The target is a DUF4258 domain-containing protein from Chlorobiaceae.

Target sequence: MLILTRHCKEMLEQRNIVETLVYSAVEKPDKVENHDDGTRHYLKKIDNNNKWLRIIVNVQEDPNKAVTAFFDRRLRKKV

Starting minibinder sequence: MSEEEEEEELEPMMTLLGLILDNDGKPNPKKFEIFMKRVEESHNVSDSIKKIAKKIKKYYDQGVPTEVIKTLMKKLFDLILKLYEEQ

This is the structural model for those sequences.
Amino acid sequence: MLILTRHCKEMLEQRNIVETLVYSAVEKPDKVENHDDGTRHYLKKIDNNNKWLRIIVNVQEDPNKAVTAFFDRRLRKKV
Amino acid sequence: MSEEEEEEELEPMMTLLGLILDNDGKPNPKKFEIFMKRVEESHNVSDSIKKIAKKIKKYYDQGVPTEVIKTLMKKLFDLILKLYEEQ
């Protein structure tokens, strides 16, 4: 079960990122990165404009908490 | 600095702020110290971002109410995210 923090929800609204997209990206990611800071990053390629959505999740807590999400410029440039 | 190096410095800052703001109480001192160190050592954040971070640390050390500290941290997060997402 994934929880979005209040800060994360406010940021998604400000950036016009739909919350259901975040949940689906974590459920069916295209790429997963485990980071040494206790976070896991889920990446989902968004069909239009070859964009990648990055979701940063604190996995040291149960339930896991998504603390931020944004479109990742670095992956766009690799194609 | 390349965009790749800039993003490698900025993403950890955003992650730490997100973790700090997740806490309902006073910002965790250890995480805040790590965040301040990353800002101070960064070559990719503007002087204005560094000044805001130093102001937050000054207020935090002076015992300014937590609500004020977190409001300033949210503004700082927005500035760093905007920098990360530009171009």
């Amino acid at each position: 079960m994934l929880i979005l923090t209040r800060h994360c929800k406010e940021m998604l609204e400000q950036r016009n990122i739909v919350e259901t997209l975040v949940y689906s990206a974590v459920e069916k990611p295209d790429k997963v990165e485990n980071h040494d800071d206790g976070t896991r990053h889920y990446l989902k390629k968004i069909d239009n404009n070859n964009k990648w959505l990055r979701i940063i999740v604190n996995v040291q807590e149960d339930p896991n908490k998504a603390v931020t999400a944004f479109f990742d410029r670095r992956l766009r440039k690799k194609v | 600095m390349s965009e790749e190096e800039e993003e490698e410095e900025l993403e950890p800052m955003m992650t730490l702020l997100g973790l700090i703001l997740d806490n309902d109480g006073k910002p965790n001192p250890k995480k805040f110290e790590i965040f301040m160190k990353r800002v101070e050592e960064s070559h990719n954040v503007s002087d204005s971002i560094k000044k805001i971070a130093k102001k937050i640390k000054k207020y935090y050390d002076q015992g300014v109410p937590t609500e004020v500290i977190k409001t300033l941290m949210k503004k700082l997060f927005d500035l760093i995210l905007k920098l990360y997402e530009e171009q």

All structures and binding effects described here are computed predictions, and none has been measured.

Does E11Y/Y84F/E86H make the binder bind the target better?

No, it is predicted to bind worse. In the starting binder, E11 only grazes the target, Y84 rests on target F70, and E86 has a backbone hydrogen bond with target R73. The replacements add a ring at 11, remove a hydroxyl at 84 and reduce negative charge. This design cannot be placed reliably, so contacts do not explain the loss. The start remains the parent sequence.

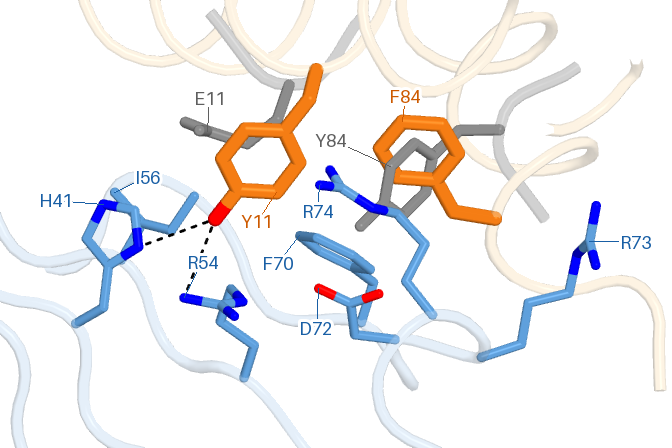
E11Y and Y84F near target H41, R54 and F70, with old side chains gray, new ones orange and target residues blue. Each close-up shows one of several predicted models, with close polar atoms joined by dashes; the text goes by what most predictions agree on, which may be fewer bonds.

Would ordering D78Q/L81F give me a better binder than I have now?

No, a far worse one is predicted. Binder L81, on helix 4, nestles against target M11, R15 and F70, while binder D78 skims target Q14 and R15. A rigid phenyl ring may not fit where leucine does, but the new arrangement is uncertain and either replacement could be responsible.

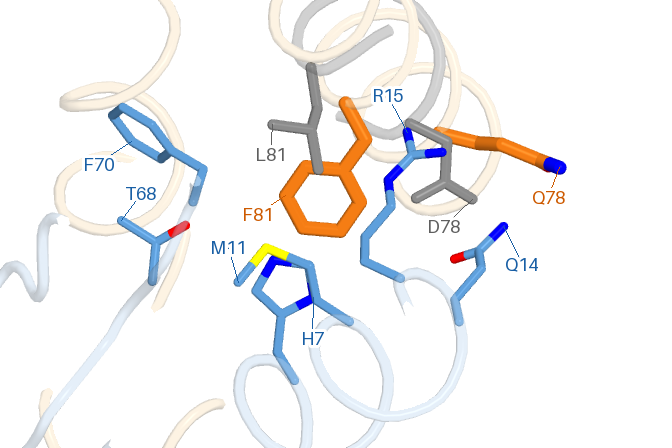
L81F and D78Q overlaid on the earlier pose, near target M11, Q14, R15 and F70.

Does M14D/G18H/K82E strengthen how the binder holds onto the target?

No, predicted binding gets much weaker. Binder M14 lies against target F70, binder G18 brushes target H7 and V67, and binder K82 just reaches target R15. No dependable pose emerges. Putting a charge against an aromatic ring could be costly, as could forcing histidine into a glycine's space.

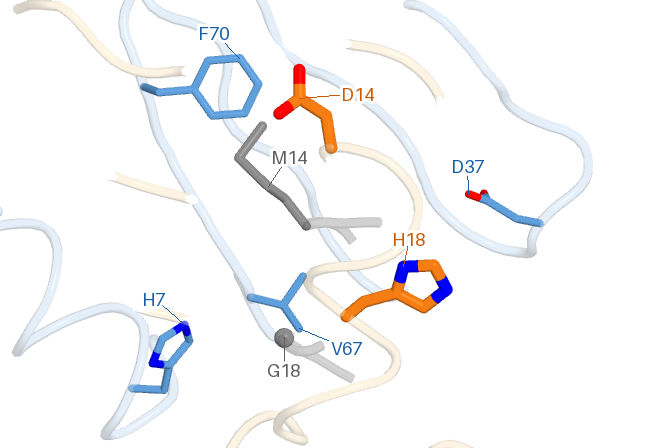
M14D and G18H overlaid on the earlier pose, near target H7, V67 and F70.

Does E11K/Y84S improve complementarity at the interface?

No, modelled binding worsens sharply. Serine lacks the ring that binder Y84 sets against target F70, and lysine at binder position 11 would bring a positive charge near target R54. Both explanations are inferred from the parent sequence, since this design has no clear placement.

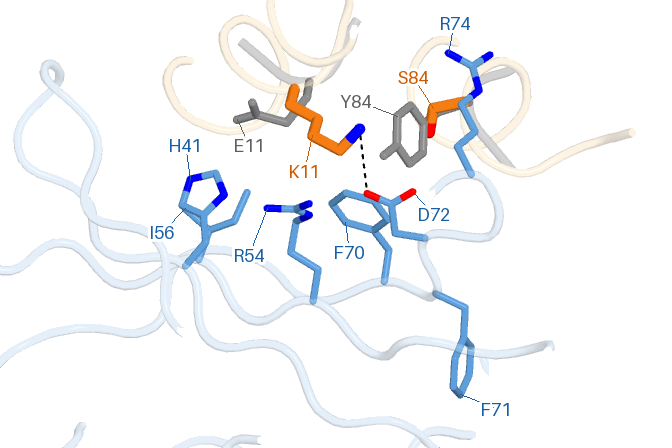
E11K and Y84S with target H41, R54, F70 and D72.

What would you expect E7F/L21N to do to the strength of binding?

Probably weaken it greatly. Binder E7 forms a salt bridge with target R74, and binder L21 leans on target H7. Phenylalanine cannot pair charges, and asparagine offers less nonpolar surface than leucine. With the new complex unresolved, their effects cannot be separated.

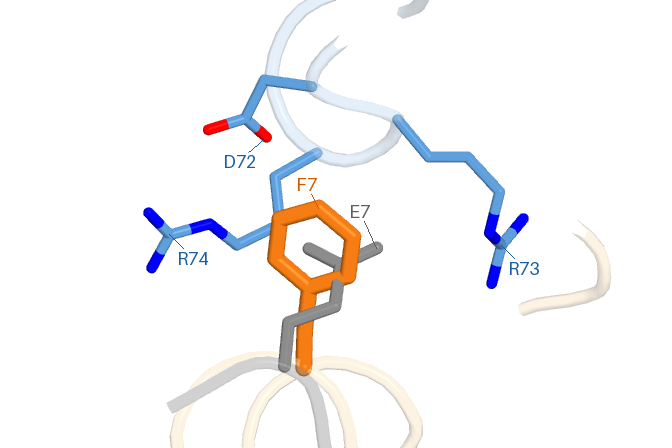
E7F with target D72, R73 and R74.

Does L21M/E85D render the binder less effective at binding the target?

Yes, it is predicted to be less effective. Methionine keeps a nonpolar side chain where binder L21 meets target H7, while aspartate shortens the acid that binder E85 extends to target R15. The shorter reach might strain that salt bridge, though the pose is too doubtful to tell.

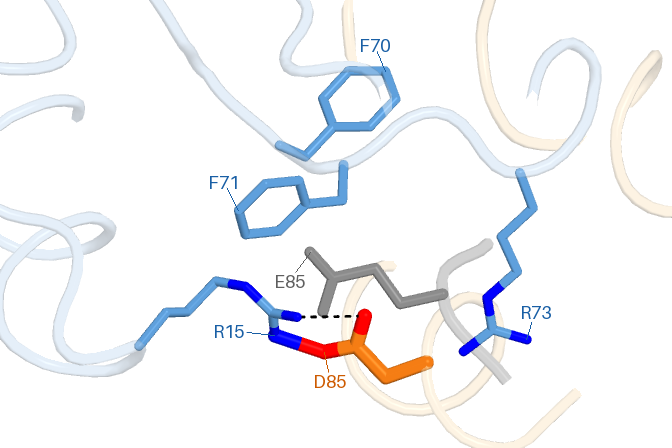
E85D with target R15, F71 and R73.

Does E11L/K70R help the binder bind the target better?

Yes, predicted binding goes up a great deal. Where binder E11 made only glancing contact, L11 packs against target H41 and R54, suggesting that this strand surface suits a medium-sized nonpolar side chain. Binder K70 had no steady partner, whereas R70 forms a salt bridge with target E10, despite approaching the positive target R6.

Elsewhere, binder T15 gains packing with target T39, and binder Y84 a backbone hydrogen bond with target R74. Neither replacement can be credited alone, and both enter the parent sequence.

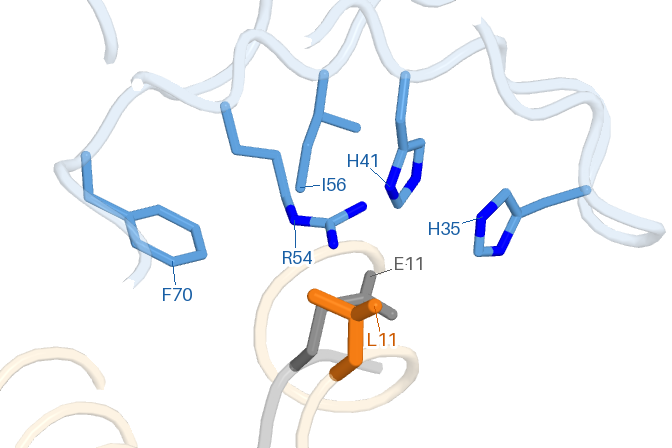
E11L with target H35, H41, R54, I56 and F70.

Would L11F/L21I/Y84H give me a better binder than this parent sequence?

No, the prediction is a far worse binder. Binder F11 still meets target H41 and R54 and adds H35, and binder I21 stays on target H7. Binder H84 keeps target F70 and D72 but loses tyrosine's contacts with R74. Binder T15 also leaves target I56, and binder L19 leaves target T39 and N58, so the larger ring at 11 may be lifting helix 1 off the strands.

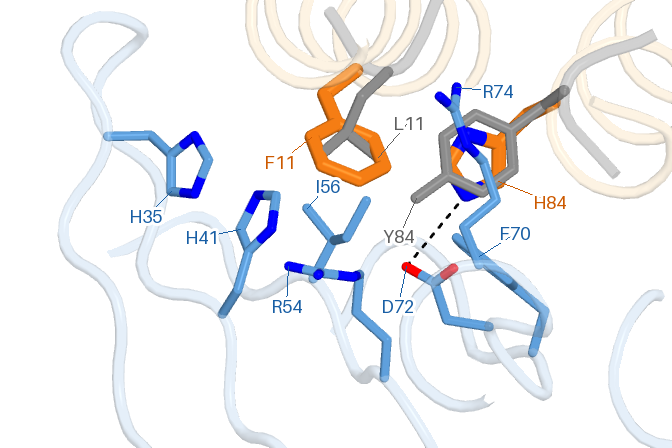
L11F and Y84H with target H35, H41, R54, F70, D72 and R74.

Does L21N/F77I tighten the binder's hold on the target?

No, computed binding becomes much weaker. Binder N21 still touches target H7, and binder I77 keeps target M11 while adding H7. Binder L81 also gains target M11, but binder Y84 loses its backbone hydrogen bond with target R74. These shifts hardly explain so large a drop. Both designs with L21N fare badly, which may reflect a preference for a nonpolar residue there.

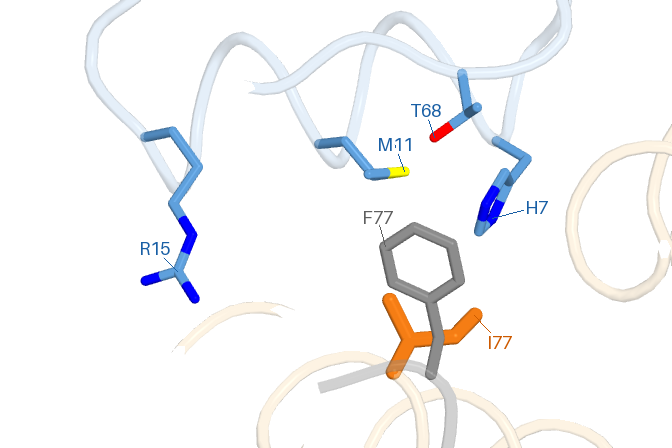
F77I with target H7, M11, R15 and T68.

Does F77L/E85Y improve the fit between binder and target?

No, predicted binding is essentially unchanged. Leucine preserves binder F77's contact with target M11. Binder Y85, unlike the loosely engaged glutamate, lies against target F70, D72 and R74 and hydrogen bonds to R73, backbone to backbone. New salt bridges form elsewhere, but binder E7 loses target R74 and binder T15 loses target I56. Gains and losses may cancel, and the parent sequence stays.

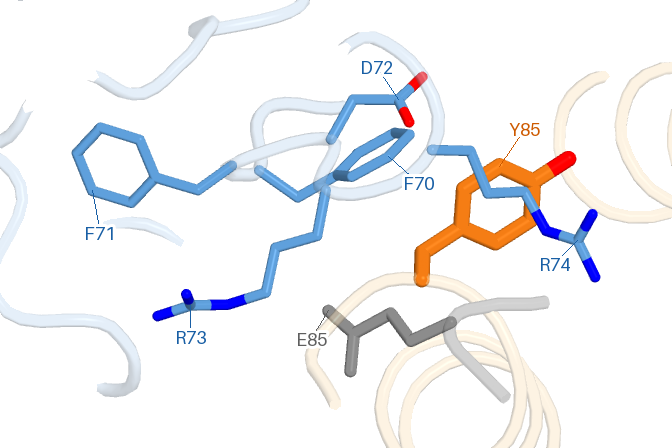
E85Y with target F70, D72, R73 and R74.

What, if anything, should I expect E3S/G18A/L81E to do to binding strength?

Probably next to nothing. Binder S3 gains a backbone hydrogen bond with target R74, and the methyl group of binder A18 reaches target V67 and T68, where glycine made little contact. Binder E81 keeps leucine's packing against target F70 and adds a salt bridge with R15. The contacts do not explain why no benefit follows, and these replacements are not kept.

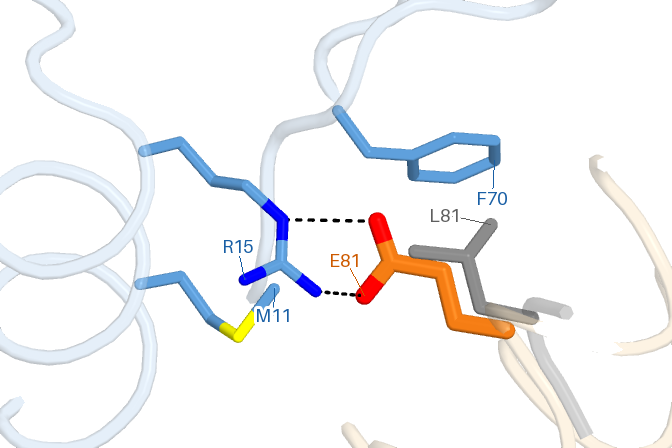
L81E with target M11, R15 and F70.

Does E7Q/D78V make the binder less effective?

No, it is predicted to be about equally effective. Binder Q7 stays against target R74 but gives up glutamate's salt bridges with R74 and K78. Binder V78 loses aspartate's hydrogen bond to target Q14 and salt bridge with R15. These charge pairs may contribute little overall, perhaps because water competes for them. The parent sequence is unchanged.

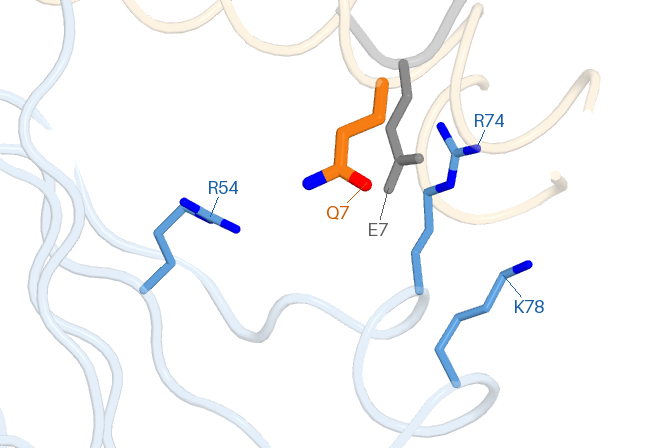
E7Q with target R54, R74 and K78.

Does the binder bind better with P12K/L21M/L81E?

Yes, predicted binding goes up. Binder P12 had no lasting contact, whereas K12 forms a salt bridge with target D36, and removing proline may also steady helix 1. Binder M21 takes over leucine's place on target H7, and binder E81 again pairs with target R15 while touching F70. L81E appeared earlier in a neutral design and L21M in a worse one, so P12K is a plausible contributor, though it is not isolated. All three join the parent sequence.

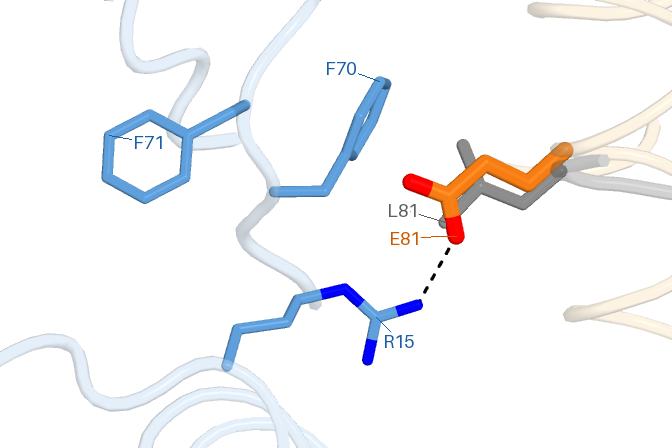
L81E with target R15, F70 and F71.

Would ordering R70I/Q87F get me a better binder?

No, a worse one is expected. Binder R70 lies along target R6 despite their like charges. Isoleucine loses that contact, and the salt bridge from binder E67 to target R6 goes too. At the binder's end, F87 trades glutamine's contacts with target R74 for a backbone hydrogen bond with K77. A long polar side chain may suit the charged surroundings of position 70, although either replacement could cause the loss.

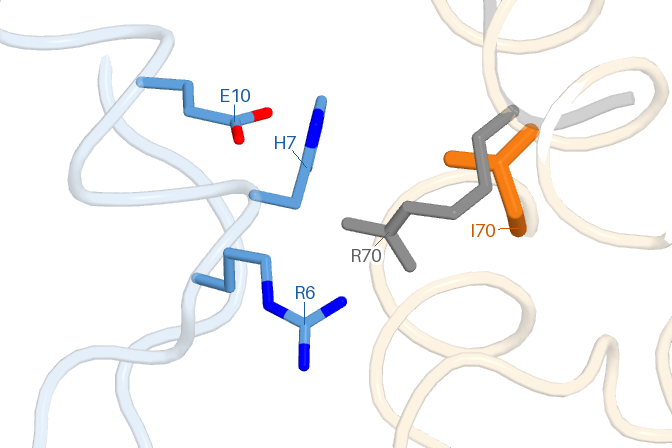
R70I with target R6, H7 and E10.

Does E7A/D22Q strengthen the binder's grip on the target?

Yes, it strengthens predicted binding greatly. Binder D22, in the loop after helix 1, sat near the like-charged target E61. Neutral Q22 instead hydrogen bonds to target N58 and E61 and rests on V67, plausibly turning repulsion into attraction. Binder A7 still touches target R74 without glutamate's salt bridges, and binder E4 now pairs with target K78.

Binder K74 and F77 gain packing with target M11 and F70, respectively, although binder K12 loses target D36. The gain belongs to the two replacements together, and both pass into the parent sequence.

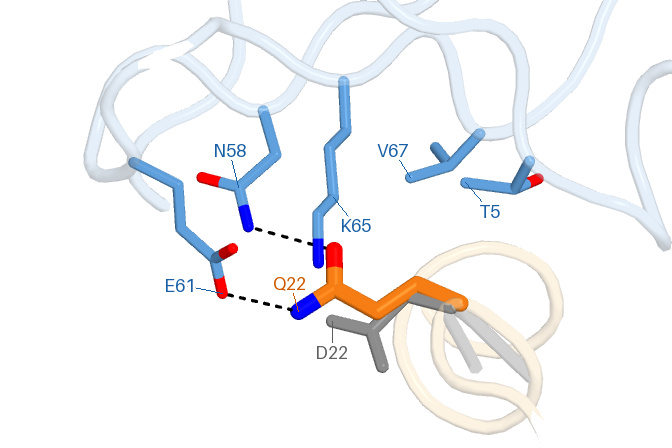
D22Q with target N58, E61, K65 and V67.

Does L19A/Q22K make the interface more complementary?

No, modelled binding is far worse. Binder L19 spans target T39, N58 and V67, whereas alanine scarcely reaches V67. Binder K22 might seem a match for target E61, but it finds no steady partner and forfeits glutamine's hydrogen bonds. Binder N23 also loses its bond to target K65, suggesting that this whole end of helix 1 loosens.

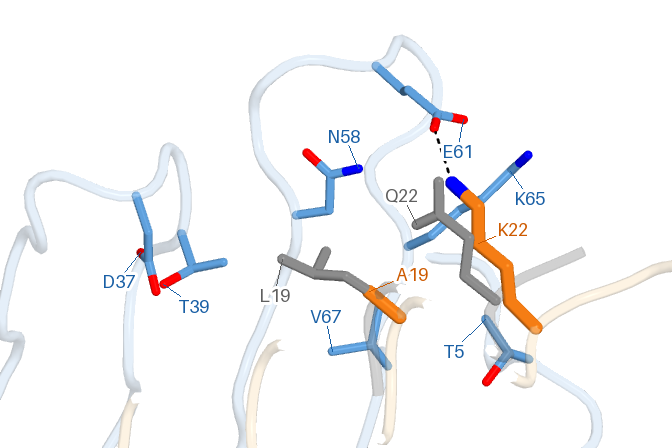
Q22K and L19A with target T39, N58, E61, K65 and V67.

How would you expect A7K/N23Q to affect binding strength?

It would probably weaken binding. Binder K7 loses alanine's contact with target R74, possibly through charge repulsion. Binder Q23, a carbon longer than asparagine, no longer hydrogen bonds to target K65. The disturbance seems to spread, as binder L11 leaves target F70 and binder Q22 loses its bond to target E61.

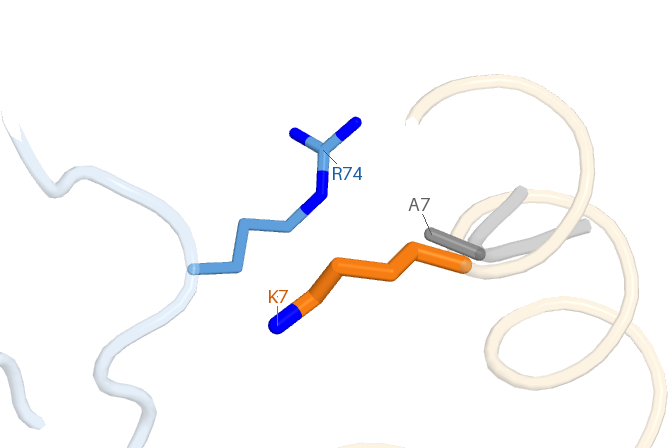
A7K with target R74.

Does E3M/A7G/L19A leave the binder less effective against the target?

Yes, it is computed to be less effective. Binder M3 gains a backbone hydrogen bond with target R74, but binder G7 and A19 keep only faint contact with target R74 and V67, respectively. The salt bridge from binder E4 to target K78 also disappears. Glycine may destabilize the helix, and this second setback with L19A suggests, without proving, that leucine's bulk matters.

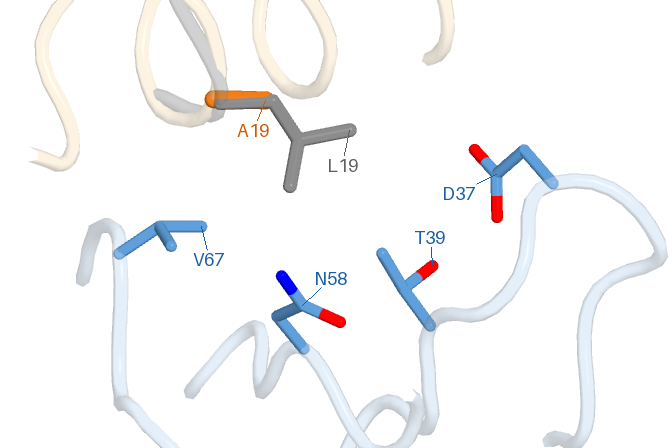
L19A with target T39, N58 and V67.

Which design comes out best overall?

The one carrying E7A/E11L/P12K/L21M/D22Q/K70R/L81E, which has a confidently modelled interface and is predicted to bind far better than the start.

Final sequence: MSEEEEAEELLKMMTLLGLIMQNDGKPNPKKFEIFMKRVEESHNVSDSIKKIAKKIKKYYDQGVPTEVIRTLMKKLFDLIEKLYEEQ

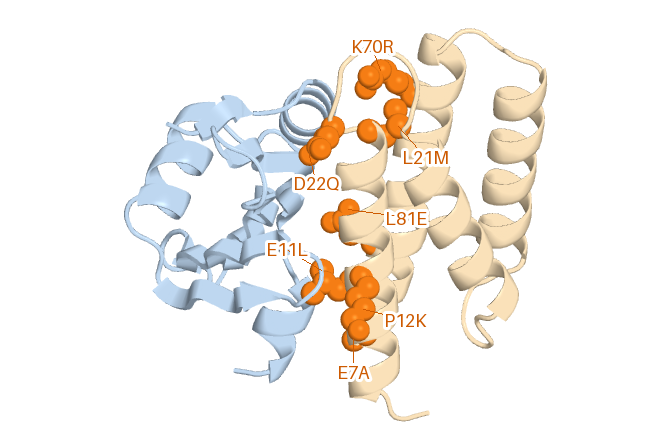
The whole final complex, with the target pale blue, the binder pale orange and side chains that differ from the start as orange spheres.

What does this target want from a binder?

The predictions favor a largely nonpolar face on helix 1. Binder L11 covers target H41, R54 and F70, binder M14 shares target F70, binder T15 and L19 lie across the strands around target T39, and binder M21 meets target H7. In the following loop, they favor neutral amides, with binder Q22 bonding to target N58 and E61, and binder N23 to target K65.

On helix 4, they favor rings bordered by long charged side chains. Binder F77 and Y84 gather around target F70, while binder E67, K74 and E81 pair with target R6, E10 and R15, respectively, and binder R70 lies along target R6.

Because the replacements come in groups, the cautions are inferences. The predictions disfavor large rings at binder positions 11 and 81, charge at 14 or 22, lysine at 7, asparagine at 21, and trimming L19 or replacing Y84. Extra salt bridges alone do not reliably improve predicted binding, and the favored designs add contacts while preserving the packing of both helices.